Client: The target is a DUF385 domain-containing protein from a Candidatus Lokiarchaeota archaeon: MEKKRRTPLEYRRYEDEIIIFAARGENATWVKNMRAYPKDVEATIGFHTFKPRIEFISEVGQKLKIIKWYIATYAKAARMLFGWDLENDDLETSNFEKLVNLLTMVLLHED

The starting design is a 79-residue minibinder: SEEEKEEIRDLIEELYSNPEESEELIEKVLEIMRTYEDYPVLEMDTIPISEDDEREDAKEAAAEALTILALILSDLENQ

Structure prediction before any mutation:
Amino acid sequence: MEKKRRTPLEYRRYEDEIIIFAARGENATWVKNMRAYPKDVEATIGFHTFKPRIEFISEVGQKLKIIKWYIATYAKAARMLFGWDLENDDLETSNFEKLVNLLTMVLLHED
Amino acid sequence: SEEEKEEIRDLIEELYSNPEESEELIEKVLEIMRTYEDYPVLEMDTIPISEDDEREDAKEAAAEALTILALILSDLENQ
Repeated sequence: MEKKRRTPLEYRRYEDEIIIFAARGENATWVKNMRAYPKDVEATIGFHTFKPRIEFISEVGQKLKIIKWYIATYAKAARMLFGWDLENDDLETSNFEKLVNLLTMVLLHED
Repeated sequence: SEEEKEEIRDLIEELYSNPEESEELIEKVLEIMRTYEDYPVLEMDTIPISEDDEREDAKEAAAEALTILALILSDLENQ
């Protein structure tokens, strides 16, 4: 297990924390690798490489809050990354239960 | 910017054609990400669990790169 896999991922800053998402949830290979070998994870933003302290978000209320924030803030990206289409769903009345269950959400802490 | 759009389209086509052998193309994507400051992308480095996962990791990395390139291209087209 010497070779690391490089995966380009979108990140956002939610309340000053780095957050990333897996649209394939726990089936995403980088999620599986991260859970298996968390101490070997590195993240690079620009030219800055760090070993994050990894926190998976599992609380349903928090995931829902973040999903609503992301869709309201980055509608085009939400469509492409999560398959969400605001033109067919109203943000206030939409059932986000499917997205809460589908997405894996990870905070990357640089301590 | 027309040169940036053309480079991105070429990378998309190459990734689509050969996703399992994408490591060199991923480096090109990461270089674009480092210079295109208007879209936040990071490089996540992980250790594959197995050799079978390594092949699937390569396909997934290519798919993520394609999605990010599409987002950047769309952002450039709206300028």

What does the site look like?

Consultant: The binder's single strand pairs with two target stretches, around Arg5 to Tyr11 and Glu42 to Thr44. Its second and third helices flank the target's Pro8, and the third also reaches the target's Thr29, Met80 and Leu81. Every structure and outcome here is a computed prediction, not an assay result.

Client: Each round builds on the best design so far, the baseline. Does Glu56 to His disrupt association with the target?

Consultant: No, predicted association is unaffected. This third-helix residue only grazes target Thr29, and histidine adds just a brush with target Arg24, so little seems to depend on it. The baseline stays.

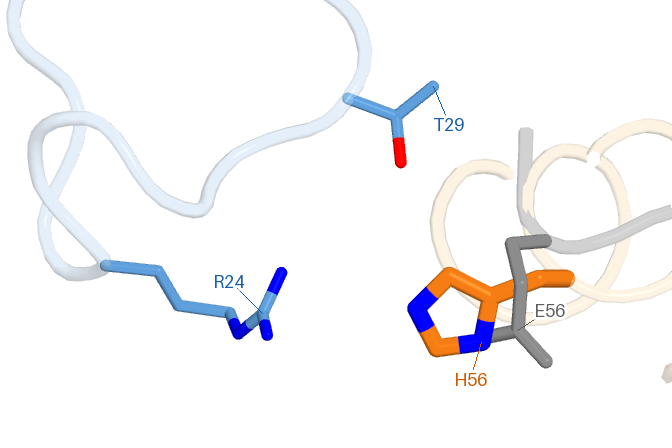
Glu56 to His near target Arg24 and Thr29, with the old side chain gray, the new one orange and target residues blue. Throughout, dashed lines are the polar contacts of just the one model drawn; a bond that most other predictions lack is treated as absent in the text.

Client: How does Ile47 to Ser with Glu56 to Ser fare against the baseline?

Consultant: About equally in the predictions, so neither is kept. On the strand, Ile47 lies against target Lys4, Tyr37 and Asp40. Serine gives up Lys4 but hydrogen-bonds to Asp40, perhaps an even trade. Ser56 makes no lasting contact.

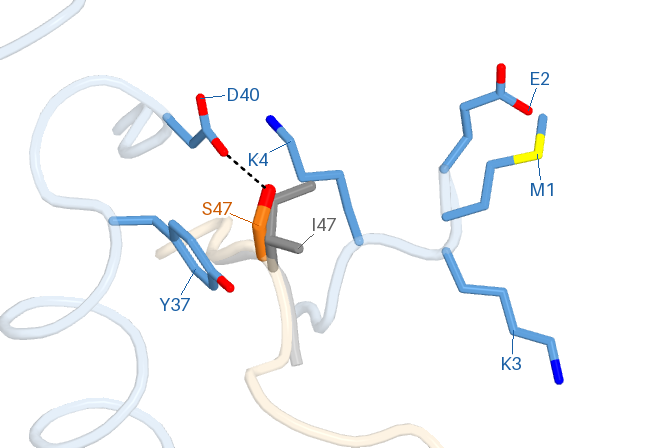
Ile47 to Ser, with target Lys4, Tyr37 and Asp40.

Client: Is binding diminished with Pro40 to Tyr, Thr46 to Glu and Leu71 to Phe?

Consultant: Yes, predicted binding is diminished, and the baseline stands. Just before the strand, Tyr40 keeps proline's backbone bond to target Tyr11 but no longer packs against it. In the third helix, Phe71 loses target Leu81. On the strand, Glu46 keeps threonine's bonds and adds packing on target Arg5 and Trp30. Poorer nonpolar fit may outweigh that gain, though no single substitution can be blamed.

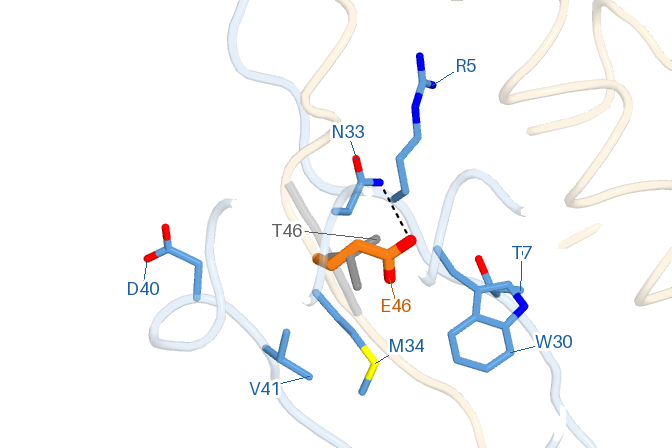
Thr46 to Glu, with target Arg5, Trp30 and Asn33.

Client: Tighter or looser binding after Leu30 to Phe?

Consultant: Tighter, as modelled. From the second helix, leucine touches only target Pro8, while phenylalanine spans target Arg6, Thr7 and Pro8. The broad ring probably covers this stretch of strand better. Binder Glu43 also gains a salt bridge to target Arg6. Phe30 joins the baseline.

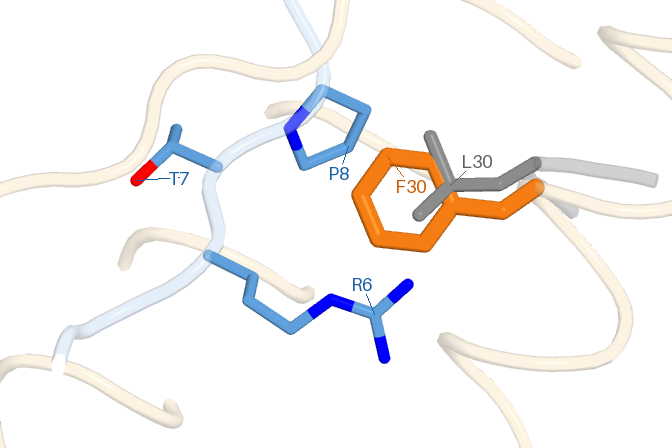
Leu30 to Phe, with target Arg6, Thr7 and Pro8.

Client: Is the Met44 to Leu variant a stronger binder than the baseline, or a weaker one?

Consultant: Neither; it is predicted to bind equivalently. This strand side chain sits among target Leu9, Met34, Val41 and Leu108. Leucine exchanges the last two for target Trp30 and keeps the backbone bond to target Thr7. Either flexible nonpolar residue apparently suits the pocket, and Met44 stays.

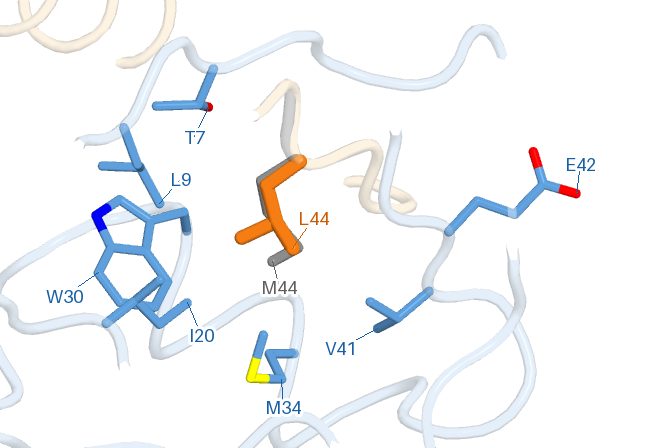
Met44 to Leu, with target Leu9, Trp30, Met34 and Val41.

Client: Is binding lost with Ile49 to Val?

Consultant: No, predicted binding is preserved. In the loop after the strand, the shorter valine packs on target Asn33 instead of Ala36, retaining the Lys32 contact and the backbone bond to Asn33. That looks like an even exchange, and the baseline is unchanged.

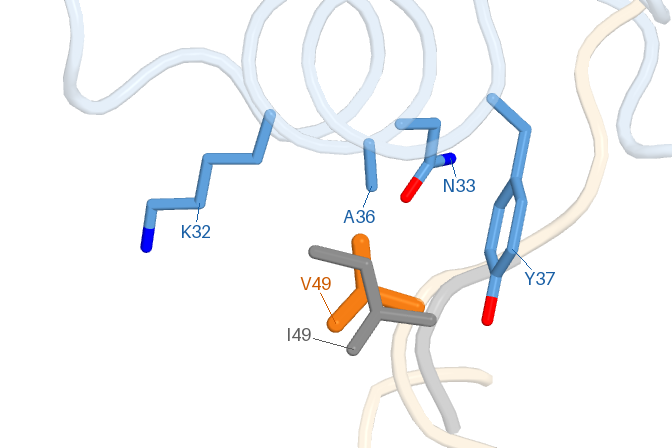
Ile49 to Val, with target Lys32, Asn33 and Ala36.

Client: Do Glu23 to Pro, Arg34 to Phe and Glu60 to Asp disrupt association?

Consultant: No, computed association is about the same, and none is adopted. In the second helix, Pro23 forfeits a salt bridge to target Lys3, while Phe34 removes a positive charge near target Arg6 and touches target Gly46 instead of Phe47. These effects may cancel or simply be small. In the third helix, Asp60 preserves the salt bridge to target Arg24 and hydrogen bonds to target Thr29 and Trp30.

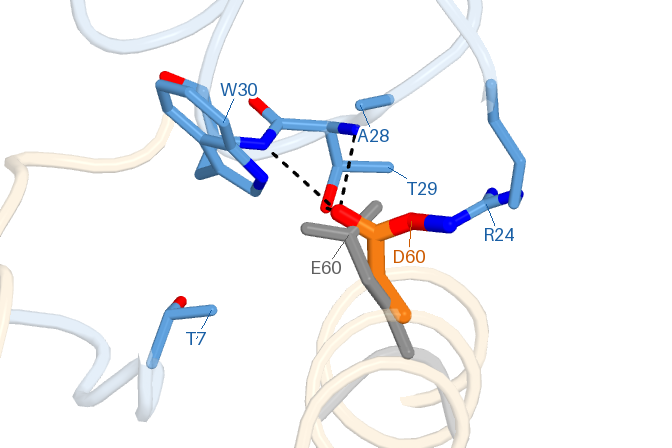
Glu60 to Asp, with target Arg24, Thr29 and Trp30.

Client: How does Ile47 to Met with Ile68 to Asn compare?

Consultant: It fares worse in the predictions and is dropped. Met47 keeps isoleucine's contacts and adds target Glu2. In the third helix, Asn68 replaces packing on target Pro8 and Leu9 with a hydrogen bond to the Pro8 backbone. I suspect that putting a polar group on this nonpolar patch is the cost, but the pair is not separated.

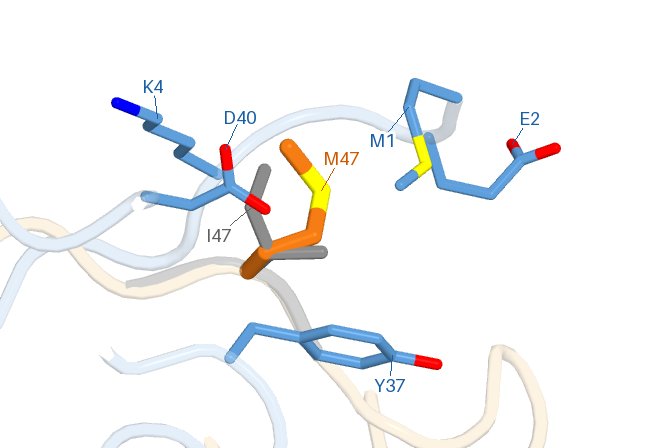
Ile47 to Met, with target Glu2, Lys4, Tyr37 and Asp40.

Client: Is binding diminished by Tyr39 to Phe, Met44 to Ile and Glu64 to Phe?

Consultant: Yes, greatly so in the predictions, and all are discarded. Without its hydroxyl, loop residue 39 loses both its hydrogen bond and its packing with target Glu10. Phe64, in the third helix, keeps target Pro8 and Leu9 but loses Thr7. Ile44 actually adds packing on target Thr7 and Ala43, although its branching near the backbone could fit awkwardly. Any of these might contribute.

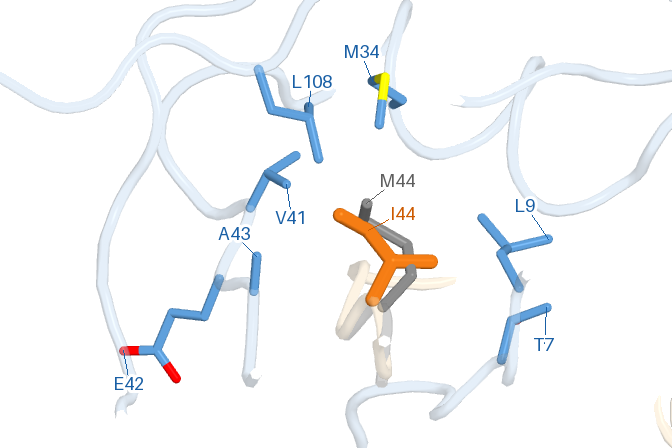
Met44 to Ile, with target Thr7, Leu9, Met34, Val41, Ala43 and Leu108.

Client: Tighter or looser after Glu23 to Arg, Glu43 to Lys and Glu60 to Arg?

Consultant: Looser, by prediction, so the baseline holds. These acids form salt bridges with target Lys3, Arg6 and Arg24, respectively, and all are lost. Arg23 now sits near target Arg6, while Arg60 faces target Arg24 and loses the hydrogen bonds to target Thr29 and Trp30. Lys43 keeps its strand pairing with target Thr44. Repulsion from this basic surface is a likely shared cause.

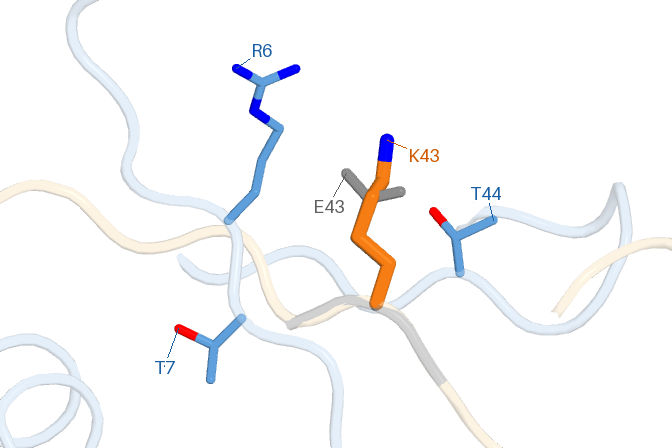
Glu43 to Lys, with target Arg6, Thr7 and Thr44.

Client: With Glu60 to Asp alone, is the binder stronger or weaker?

Consultant: Neither; predicted binding is equivalent. The shorter acid still reaches target Arg24 and Thr29. Its bond to the target's Trp30 backbone goes, but binder Glu64 picks up a hydrogen bond to that residue. Charge seems to matter more than length here. Glu60 remains.

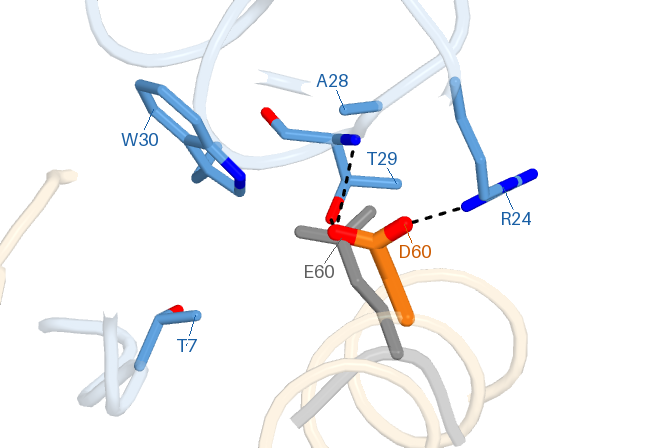
Glu60 to Asp, with target Arg24, Thr29 and Trp30.

Client: Is binding lost with Glu51 to Asn?

Consultant: No, it is preserved in the model. This loop glutamate lies against target Glu2, a like charge, whereas asparagine merely skims target Arg5. Removing the repulsion brings no evident benefit, perhaps because the contact is peripheral. The baseline keeps Glu51.

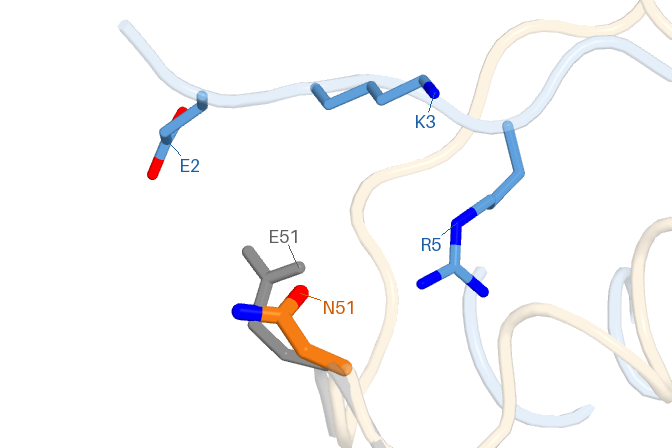
Glu51 to Asn, with target Glu2, Lys3 and Arg5.

Client: Do Met44 to Leu, Asp57 to Val and Ala61 to Gln disrupt association?

Consultant: No, predicted association is promoted, and all three enter the baseline. In the third helix, Ala61 scarcely reaches the target, but the longer Gln61 hydrogen-bonds to the target's Arg6 backbone. Val57 still packs on target Arg5, giving up a salt bridge to it and a hydrogen bond to target Thr29; binder Glu64 now pairs with Arg5. Leu44 trades target Leu108 for Ile20 and Trp30. Since leucine alone made no difference, the gain probably involves the helix substitutions or the combination.

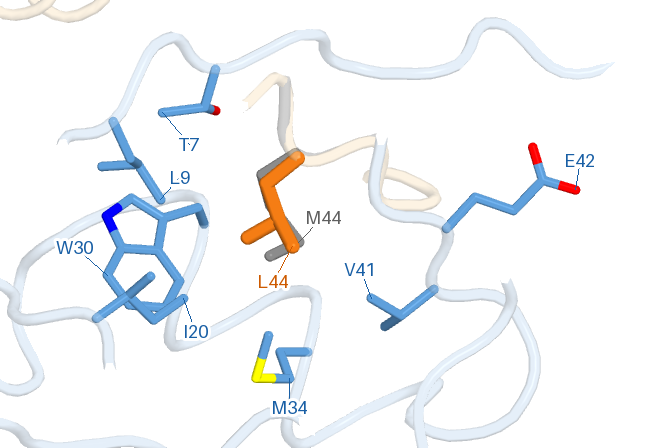
Met44 to Leu, with target Leu9, Ile20, Trp30, Met34 and Val41.

Client: How does Pro48 to Asp with Ala70 to Arg fare?

Consultant: Better, according to the predictions, and both are carried forward. Just past the strand, Pro48 only packs against target Lys3 and Lys4. Aspartate has the backbone NH that proline lacks, and it makes a backbone hydrogen bond with Lys3 and a salt bridge to target Arg5. Third-helix residue 70 only brushes target Met80 before and after. Asp48 is thus the likelier contributor, though it is not tried alone.

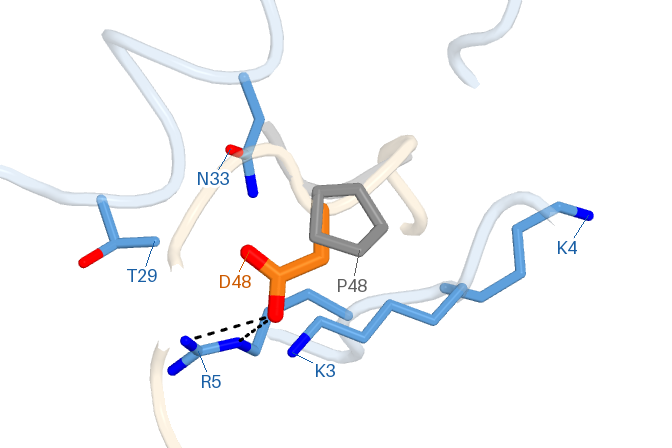
Pro48 to Asp, with target Lys3, Lys4 and Arg5.

Client: Is binding diminished with Asp45 to Met and Ile68 to Met?

Consultant: Yes, the model has it diminished, and neither is retained. On the strand, Met45 keeps the backbone bond to target Glu42, removes the like charge beside it and packs on target Lys4 and Arg6. Met68 touches target Pro8, Leu9 and Glu10, just as isoleucine does. Binder Leu44 loses target Ile20, but the contacts do not really explain the decline.

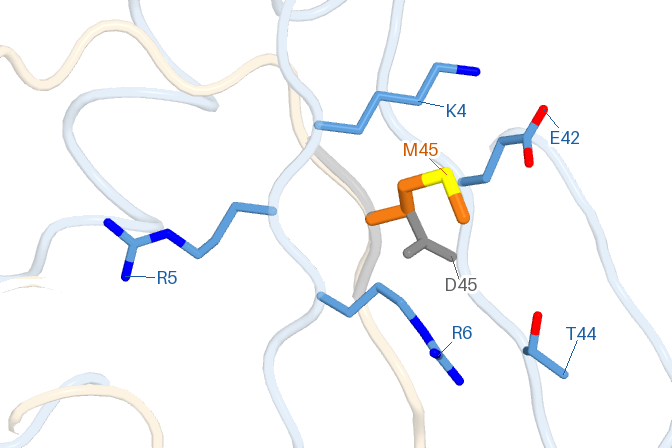
Asp45 to Met, with target Lys4, Arg6 and Glu42.

Client: Tighter or looser after Ser50 to Val and Ile68 to Trp?

Consultant: Much looser, as computed, so the baseline is kept. Loop residue Ser50 hydrogen-bonds to target Lys3 and Arg5, and valine loses both. Trp68 retains isoleucine's partners and adds a bond to the target's Pro8 backbone, yet its bulk may disturb the neighbours: binder Tyr39 loses its hydrogen bond to target Glu10. Either substitution could be responsible.

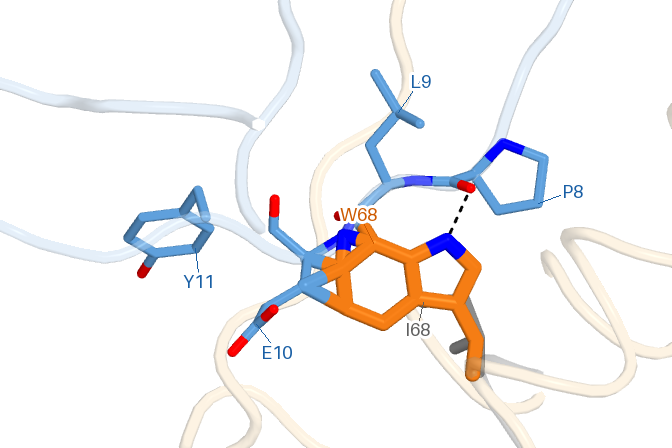
Ile68 to Trp, with target Pro8, Leu9 and Glu10.

Client: Which design comes out best overall?

Consultant: The one carrying Phe30, Leu44, Asp48, Val57, Gln61 and Arg70. It is predicted to bind far better than the start, with a confidently modelled interface: SEEEKEEIRDLIEELYSNPEESEELIEKVFEIMRTYEDYPVLELDTIDISEDDEREVAKEQAAEALTILRLILSDLENQ

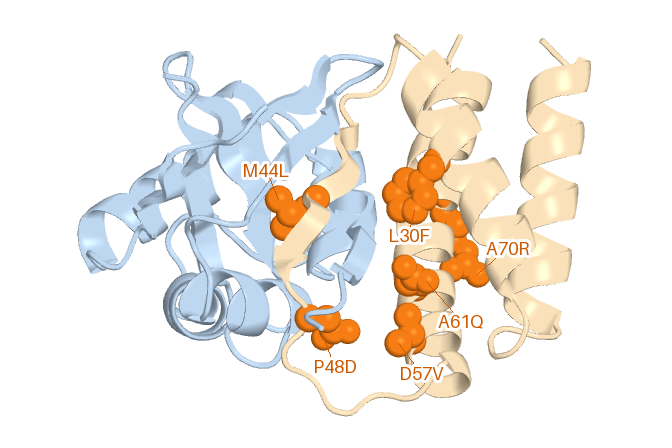
The final complex, with the target pale blue, the binder pale orange and side chains that differ from the start as orange spheres.

Client: What does this target want from a binder?

Consultant: The predictions favor backbone pairing along binder residues 40 to 48, with Leu42 and a leucine or methionine at 44 against the nonpolar surface around target Leu9. An aromatic ring at binder position 30, covering target Arg6 to Pro8, is the one gain traced to a single substitution.

Around that core, they favor acids at binder positions 43, 48 and 60, facing target Arg6, Arg5 and Arg24. The best design also has hydrogen bonds from its Tyr39, Ser50 and Gln61, with Ile68 on target Pro8 and Leu9, and Leu71 on target Met80 and Leu81. Binder positions 47, 49, 51 and 56 show some latitude.

The predictions argue against turning acids into bases opposite the target's arginines, removing the hydroxyls at binder positions 39 and 50, and replacing binder Ile68 with asparagine, methionine or tryptophan. Each of those warnings rests on combined substitutions, so the individual costs remain uncertain.